# Fitting a nanobody to a mangrove receptor-like protein

Let's begin with the surface our binder covers. It is made almost entirely of loops, rich in asparagine and serine, with two tryptophans, a lysine and several acidic side chains. It belongs to receptor-like protein 12 isoform X1 from Rhizophora mucronata.

Here is the target, possibly a single domain of that protein: MEVLDLYWNNFQNNILLSLGEITSLRSLNLSSNNFKGSFPVEELKALEHLETLDVSSNDFSDPPKVQDFKSWKNLIILNLEGNVFNNNILPFVSTLTSLKTLNLGWNNLGASVSAIGIVIL

And here is our starting nanobody: DVQLVESGGGLVQAGGSLGLSCAASGTISSIYKMGWYRQAPGKQREMVATSRSDDITDYADSAKGRFTISRDNAKNTVYLQMNSLKPEDTAVYYCNYFLLSRGHLVGRYWGQGTQVTVSS

Folding the sequences together gives this model.
Amino acid sequence: MEVLDLYWNNFQNNILLSLGEITSLRSLNLSSNNFKGSFPVEELKALEHLETLDVSSNDFSDPPKVQDFKSWKNLIILNLEGNVFNNNILPFVSTLTSLKTLNLGWNNLGASVSAIGIVIL
Amino acid sequence: DVQLVESGGGLVQAGGSLGLSCAASGTISSIYKMGWYRQAPGKQREMVATSRSDDITDYADSAKGRFTISRDNAKNTVYLQMNSLKPEDTAVYYCNYFLLSRGHLVGRYWGQGTQVTVSS
Repeated sequence: MEVLDLYWNNFQNNILLSLGEITSLRSLNLSSNNFKGSFPVEELKALEHLETLDVSSNDFSDPPKVQDFKSWKNLIILNLEGNVFNNNILPFVSTLTSLKTLNLGWNNLGASVSAIGIVIL
Repeated sequence: DVQLVESGGGLVQAGGSLGLSCAASGTISSIYKMGWYRQAPGKQREMVATSRSDDITDYADSAKGRFTISRDNAKNTVYLQMNSLKPEDTAVYYCNYFLLSRGHLVGRYWGQGTQVTVSS
């Protein structure tokens, strides 16, 4: 399984570890669910082939606790839109060396950054 | 645009109760979820309670059994009844209206916040 689309459901954090077991995934869409808390690096770090991750329209608020994240070397598109992140998510995003498109719109960022939305890297 | 105004915050003794309200005005035709979030000094903003358009509610573990979210759709207003308050509940409380149309984010609007202070 390389593509999993769980868009518009009522999932909560308890499924994230199980999703992390599908290591063949290249595209994962978790948009419009009830996820919350920390961005799920610990749960999903084994998804080494991931190219696209969409967690938009959830209630994620905290950066991952990992300081030296070195996975997701193929991640090109990350959508964080419509969550509760502040500026402290930015150091984590900077570790994603292949990232081309980042969406941070409709979060709790600083005034000038929160107005931008989509950022092409 | 949607404008949100929180009210009901204040100073209360530990074990006491407060009721918060959040009235919305403007273009509010596509409400998916309404909720209460809080931010204590030096901490991240966190979810406290949410109410979805299909009547599913969710609560933070710290709020379960003590807080109750409710809404009045005729007034476009969401409420948070907070009972058995603890000093750890001290924070600025924000309401948030989450607007989707056909699964796409139309907007996620925040109020200015109302201070809740619980003294020991």

Every structure and outcome I describe is a computed prediction, untested at the bench. Numbering runs sequentially along each chain and follows no antibody scheme. All changes are in the binder, and each mutant is compared with the best design so far, which I call the parent.

## 1. L105->R

We start in CDR3, where L105 rests against target E81 and W106. The change L105->R is predicted to be neutral for binding, so we keep the parent.

The arginine finds no steady partner, while binder R52 gains a hydrogen bond to target N34. The leucine's contacts seem dispensable here, or their loss is offset.

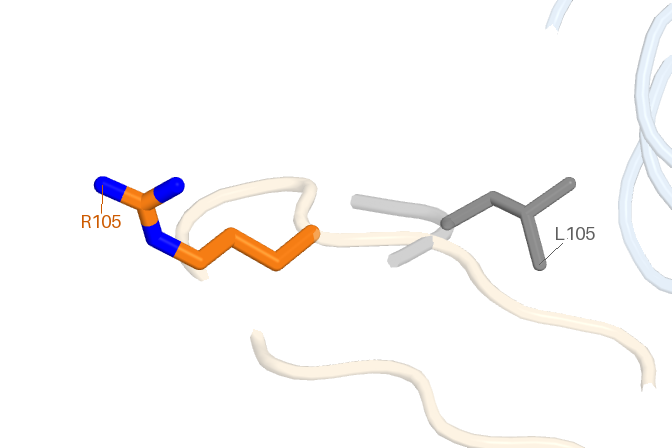
L105->R, with the old binder laid onto the new pose: the old side chain is gray, the new one orange, and no target residue (blue in close-ups) is near enough to draw. Dashes in these pictures mark polar contacts in a single prediction; the text counts only contacts that most of the models share.

## 2. F98->V and R108->V

Also in CDR3, F98 touches target S57. R108 forms a salt bridge with target D59, hydrogen bonds to the backbone of target N58 and G82, and lies against G82 and W106. With valine at both positions, modelled binding moves sharply downward.

The mutant cannot be placed reliably on the target. Valine lacks arginine's reach and charge, a plausible cause, but we cannot separate the two changes.

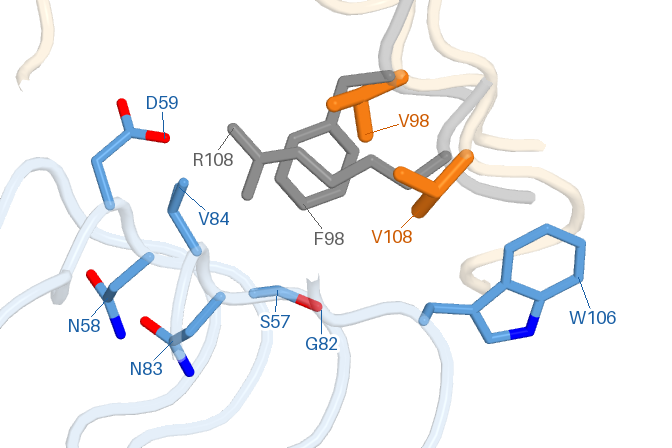
F98->V and R108->V laid onto the parent's pose, near target S57, N58, D59, G82 and W106.

## 3. I56->N

Over in CDR2, I56 leans on target N10. The predicted effect of I56->N on binding is an improvement, and this mutant becomes the parent.

The asparagine still touches N10 and adds a hydrogen bond to target N34, although binder L105 and R108 lose their packing against target W106. An amide, which both donates and accepts hydrogen bonds, probably suits this polar patch better than a hydrocarbon does.

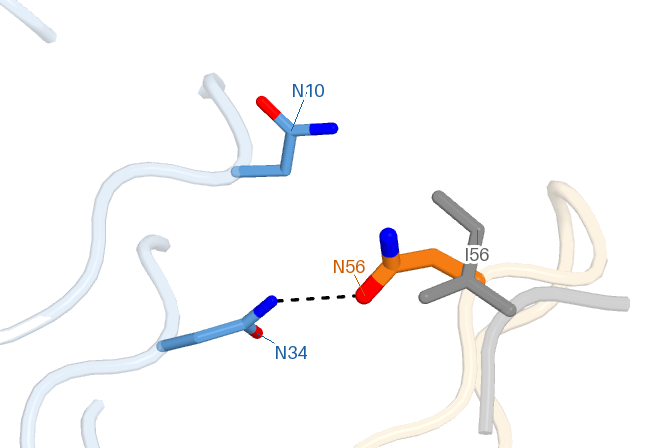
I56->N beside target N10 and N34.

## 4. L100->Y and Y109->W

Back in CDR3, L100 sits against target W8, and Y109 against target W106. With L100->Y and Y109->W, predicted binding improves, and we carry both forward.

Y100 keeps W8 and reaches target S57, while W109 has no lasting contact. Binder I31 and R52 now meet W8, and binder Q44 hydrogen bonds to target N86, but binder Y32 lets go of target W8 and S32. An aromatic ring beside the tryptophan is an appealing explanation, though either change could be responsible.

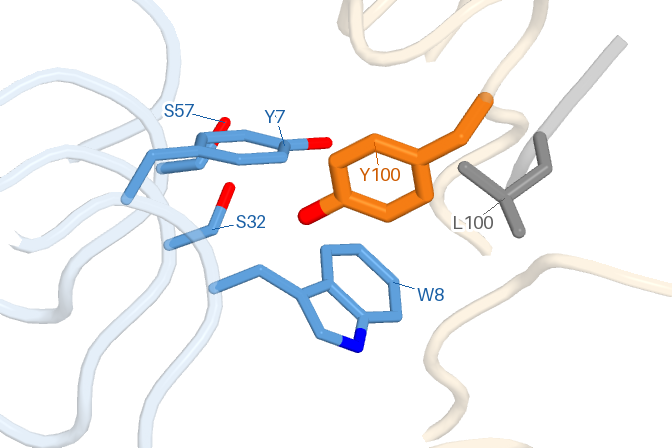
L100->Y among target Y7, W8, S32 and S57.

## 5. S30->D

S30, in CDR1, has no stable contact with the target. For S30->D, the computed effect on binding is neutral, and the parent stays.

The aspartate finds no partner either, so the new charge presumably sits too far away to matter.

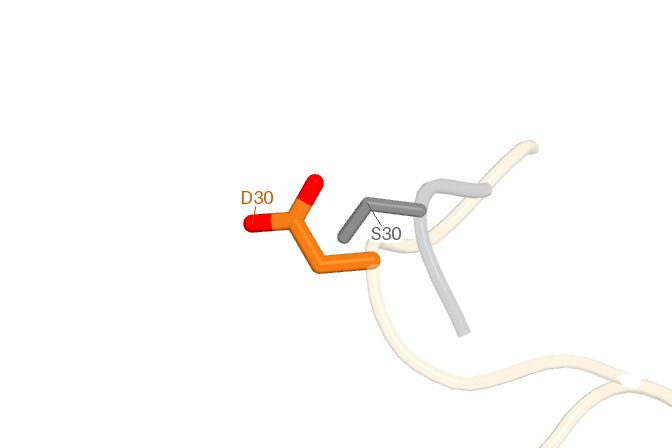
S30->D, with no target residue close enough to draw.

## 6. I31->N and H104->R

I31 in CDR1 lies against target W8, while H104 in CDR3 only grazes target Y7. After I31->N and H104->R, the model has binding moving downward from the parent.

N31 hardly reaches W8, and R104 still only grazes Y7. The likely cost is the loss of nonpolar contact with the tryptophan, though this mutant alone cannot establish that.

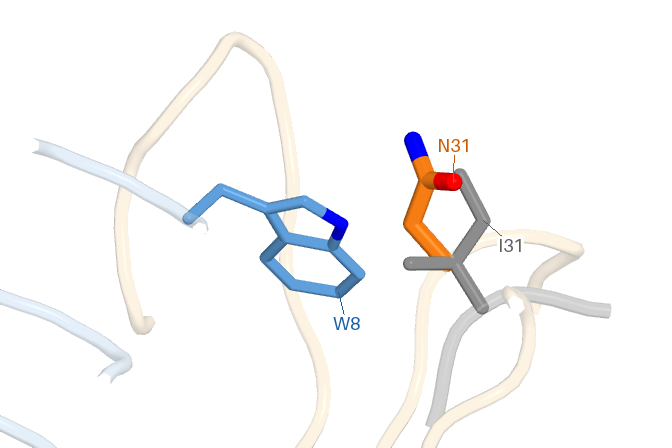
I31->N next to target W8.

## 7. N56->I, Y100->F, H104->R and L105->F

In CDR2, N56 touches target N10 and hydrogen bonds to N34. In CDR3, Y100 meets target W8 and S57, H104 skims target Y7, and L105 meets target E81 and W106. The expected effect of these four changes is a large reduction in binding.

I56 loses the bond to N34. Yet F100 adds target S32, F105 adds target S57 and G82, and R104 makes a backbone hydrogen bond to Y7. Elsewhere, binder R108 gains a salt bridge to target D59, while binder R52 loses its bond to the S32 backbone. Extra contacts need not mean a better fit, and undoing the helpful change at 56 probably explains part of the drop.

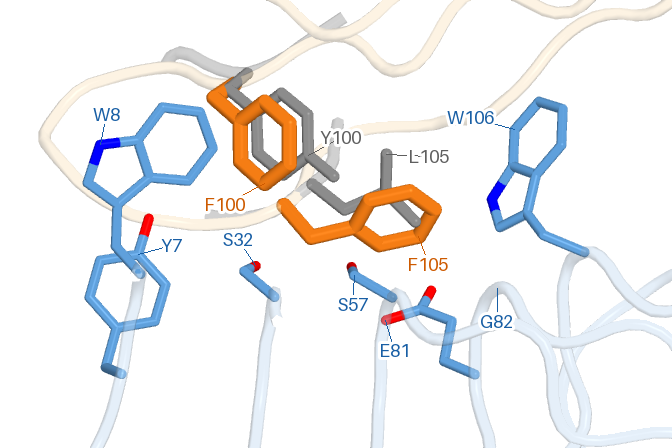
L105->F and Y100->F with target Y7, W8, S32, S57, E81, G82 and W106.

## 8. R52->M and R108->M

R52 in CDR2 lies on target W8 and hydrogen bonds to the backbone of N9 and S32. In this parent, R108 bonds to the backbone of target N83 and W106 and rests on W106. When both become methionine, predicted binding suffers badly.

No dependable pose emerges. Methionine is long and flexible, but its side chain cannot donate hydrogen bonds, which suggests that at least one arginine's polar tip matters.

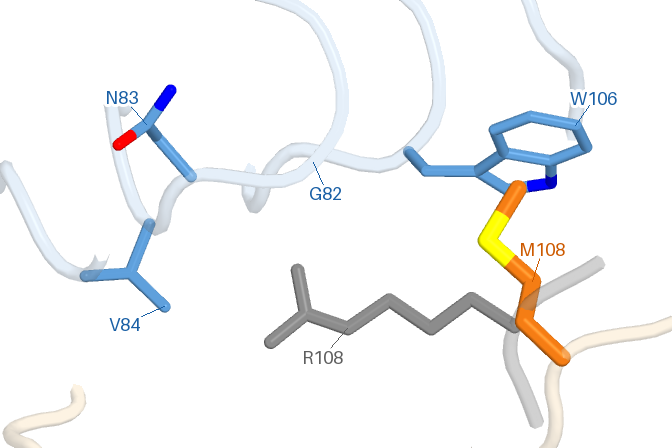
R108->M laid onto the parent's pose, beside target G82, N83, V84 and W106.

## 9. R52->S and D58->Q

R52 has the contacts we just saw. Its CDR2 neighbor D58 forms a salt bridge with target K36, hydrogen bonds to Q12 and touches N34. Together, R52->S and D58->Q are computed to be strongly unfavorable for binding.

The pose is too uncertain to read contacts from. Serine is probably too short to reach the target backbone, and glutamine gives up the charge, but either could be the cause.

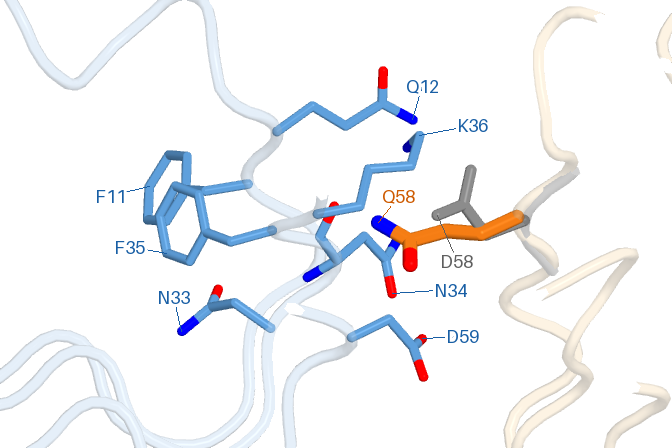
D58->Q laid onto the parent's pose, near target Q12, N34, K36 and D59.

## 10. Y100->H and G107->F

Within CDR3, Y100 rests on target W8 and S57, and G107 just brushes target W106. After Y100->H and G107->F, modelled binding moves steeply downward.

Without a trustworthy pose, contacts cannot tell us why. Histidine may cover W8 less well, or a bulky ring in place of glycine may distort the loop.

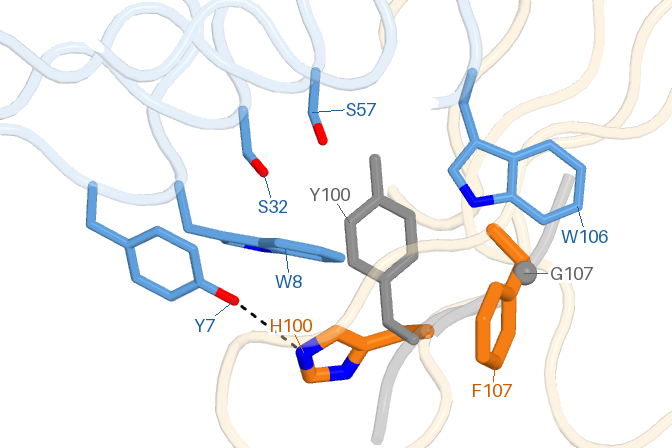
Y100->H and G107->F with target Y7, W8, S32, S57 and W106.

## 11. H104->R

Now H104, in glancing contact with target Y7, changes on its own. The predicted effect of H104->R on binding is neutral, and the parent stands.

The arginine is just as peripheral. Since mutant 6 had this same parent, we can infer that its setback probably came from I31->N.

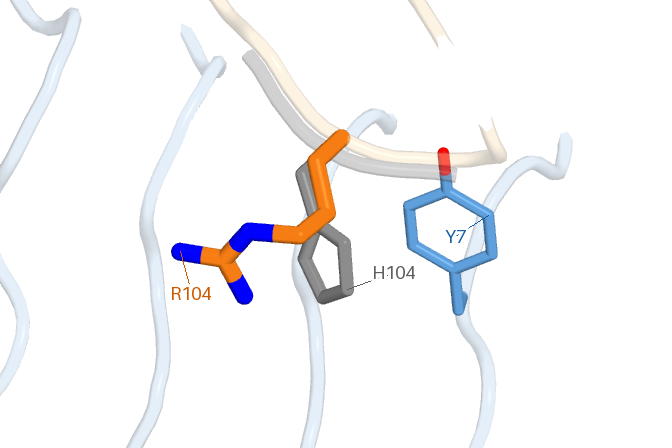
H104->R near target Y7.

## 12. D54->L, D58->N, L105->V and G107->N

In CDR2, D54 touches and hydrogen bonds to target W8, and D58 engages target Q12, N34 and K36. In CDR3, L105 meets target E81 and W106, and G107 skims W106. With these four changes, expected binding suffers heavily.

L54 leaves W8, as do binder I31 and R52. Binder N58 keeps Q12 and bonds to the N34 backbone, but the salt bridge goes, and binder K64 sits near the like-charged target K36. V105 keeps only W106, which N107 hardly reaches. The unravelling around W8 is a plausible cause, though nothing isolates it.

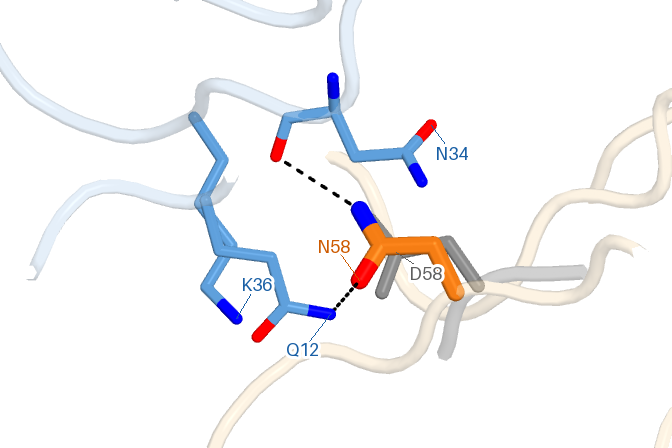
D58->N with target Q12, N34 and K36.

## 13. T57->I, D58->N, F98->L and H104->R

In CDR2, T57 grazes target N34, and D58 holds target Q12, N34 and K36. In CDR3, F98 lies against target S57 and G82, and H104 brushes target Y7. This set of changes is predicted to be favorable for binding, and all four enter the parent.

I57, L98 and R104 make no steady contacts. Binder N58 hydrogen bonds to Q12 and the N34 backbone, and although its salt bridge is gone, binder Y59 gains a backbone hydrogen bond to K36. Binder Y32 replaces I31 against target W8, and binder R45 meets target V84.

The reorganized polar network may be what helps. But D58->N also appeared in mutant 12, so we cannot credit it alone.

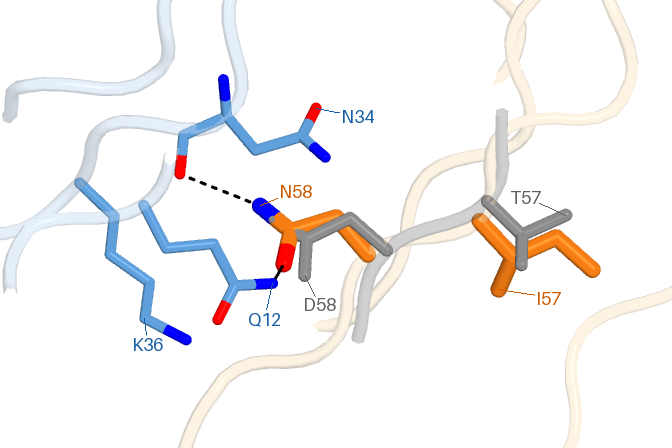
D58->N and T57->I with target Q12, N34 and K36.

## 14. R52->N and Y100->S

R52 now hydrogen bonds to target N10 and the backbone of N9 and S32. Y100 lies on target W8 and bonds to S32 and S57. With R52->N and Y100->S, computed binding moves far below the parent's.

N52 keeps only N10, and S100 scarcely reaches W8. Despite some gains elsewhere, binder D54, N56 and D61 lose their polar links to target W8, N34 and K36, respectively. The shorter side chains seem unable to span the gap, and their neighbors may loosen as a result.

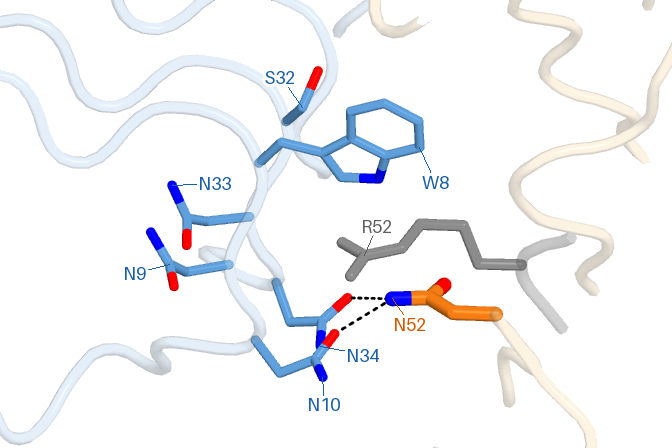
R52->N among target W8, N9, N10, S32, N33 and N34.

## 15. T50->V and Y59->T

Both positions are in CDR2, where T50 lightly touches target D59 and Y59 makes its backbone hydrogen bond to target K36. The modelled effect of T50->V with Y59->T is a large reduction in binding.

V50 remains marginal, T59 loses the bond to K36, and binder N58 loses its bond to target Q12. Perhaps the old side chains held this strand in position, but such modest contact losses do not fully explain the drop.

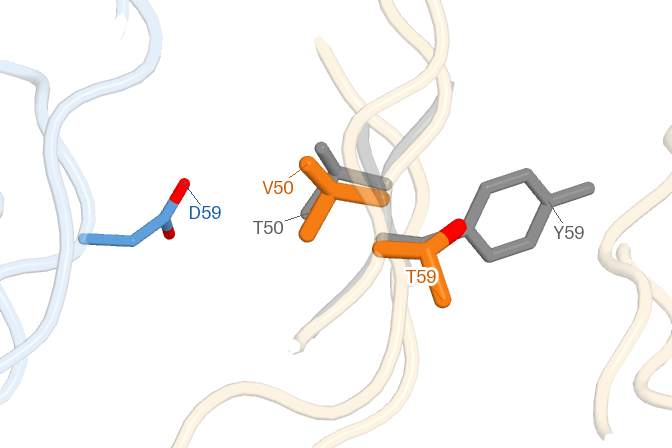
Y59->T and T50->V with target D59.

## 16. L105->F

We return to L105 in CDR3, against target E81 and W106. With L105->F alone, predicted binding suffers, and we keep the leucine.

The ring retains both partners and adds target S57. However, binder Y100 comes off target W8, binder R45 comes off target V84, and binder Y59 loses its bond to target K36. Flexible arginine was tolerated here in an earlier parent, so rigid bulk may be what disturbs the fit.

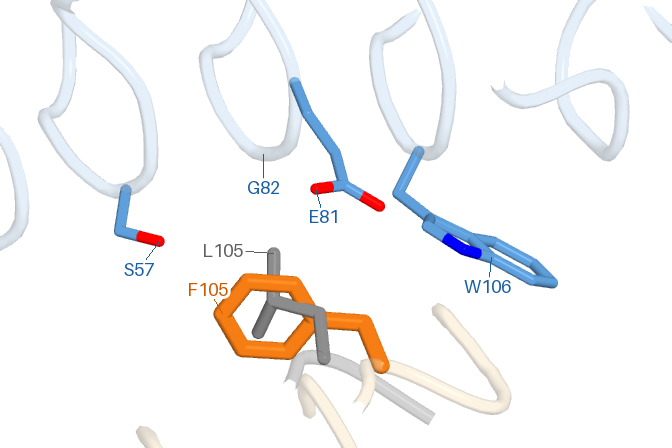
L105->F with target S57, E81, G82 and W106.

## What this target wants

The best design overall is mutant 13, predicted to bind far better than the start, with a confidently modelled interface. It carries I56->N, T57->I, D58->N, F98->L, L100->Y, H104->R and Y109->W.

Here is its sequence: DVQLVESGGGLVQAGGSLGLSCAASGTISSIYKMGWYRQAPGKQREMVATSRSDDNINYADSAKGRFTISRDNAKNTVYLQMNSLKPEDTAVYYCNYLLYSRGRLVGRWWGQGTQVTVSS

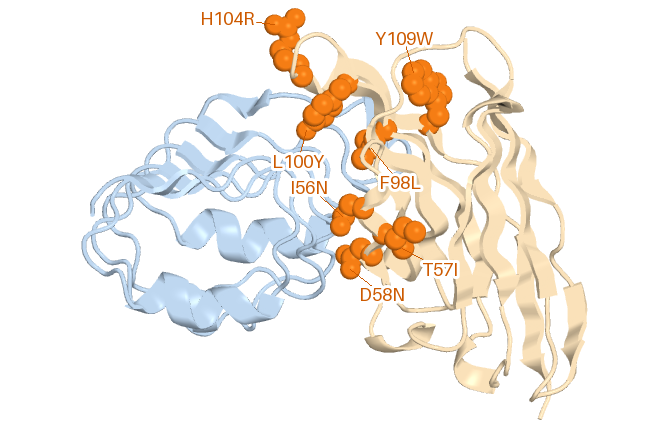
The whole final complex, with the target pale blue, the binder pale orange and the side chains that differ from the start as orange spheres.

The predictions favor a hydrogen-bonding CDR2 facing the target's asparagine-rich loops. The cleanest evidence is for asparagine at binder position 56. Alongside it, the best design has a long arginine at 52 reaching the target backbone, aspartate at 54 bonding to target W8, and asparagine at 58 and tyrosine at 59 engaging target Q12, N34 and K36.

In CDR3, they favor tyrosine at 100, with a ring for target W8 and a hydroxyl suited to the nearby serines, and arginine at 108 for the target backbone. Those preferences rest on combined changes. Binder K33, Y37, Q44, R45, M47 and D61 also contribute contacts but were never varied, while positions 30 and 104 tolerate the charges tried.

The predictions argue against shortening or neutralizing the arginines at 52 and 108, shrinking Y100, making the polar contacts of CDR2 greasy, and putting phenylalanine at 105. On this surface, they favor side chains that reach and satisfy polar partners while keeping target W8 covered.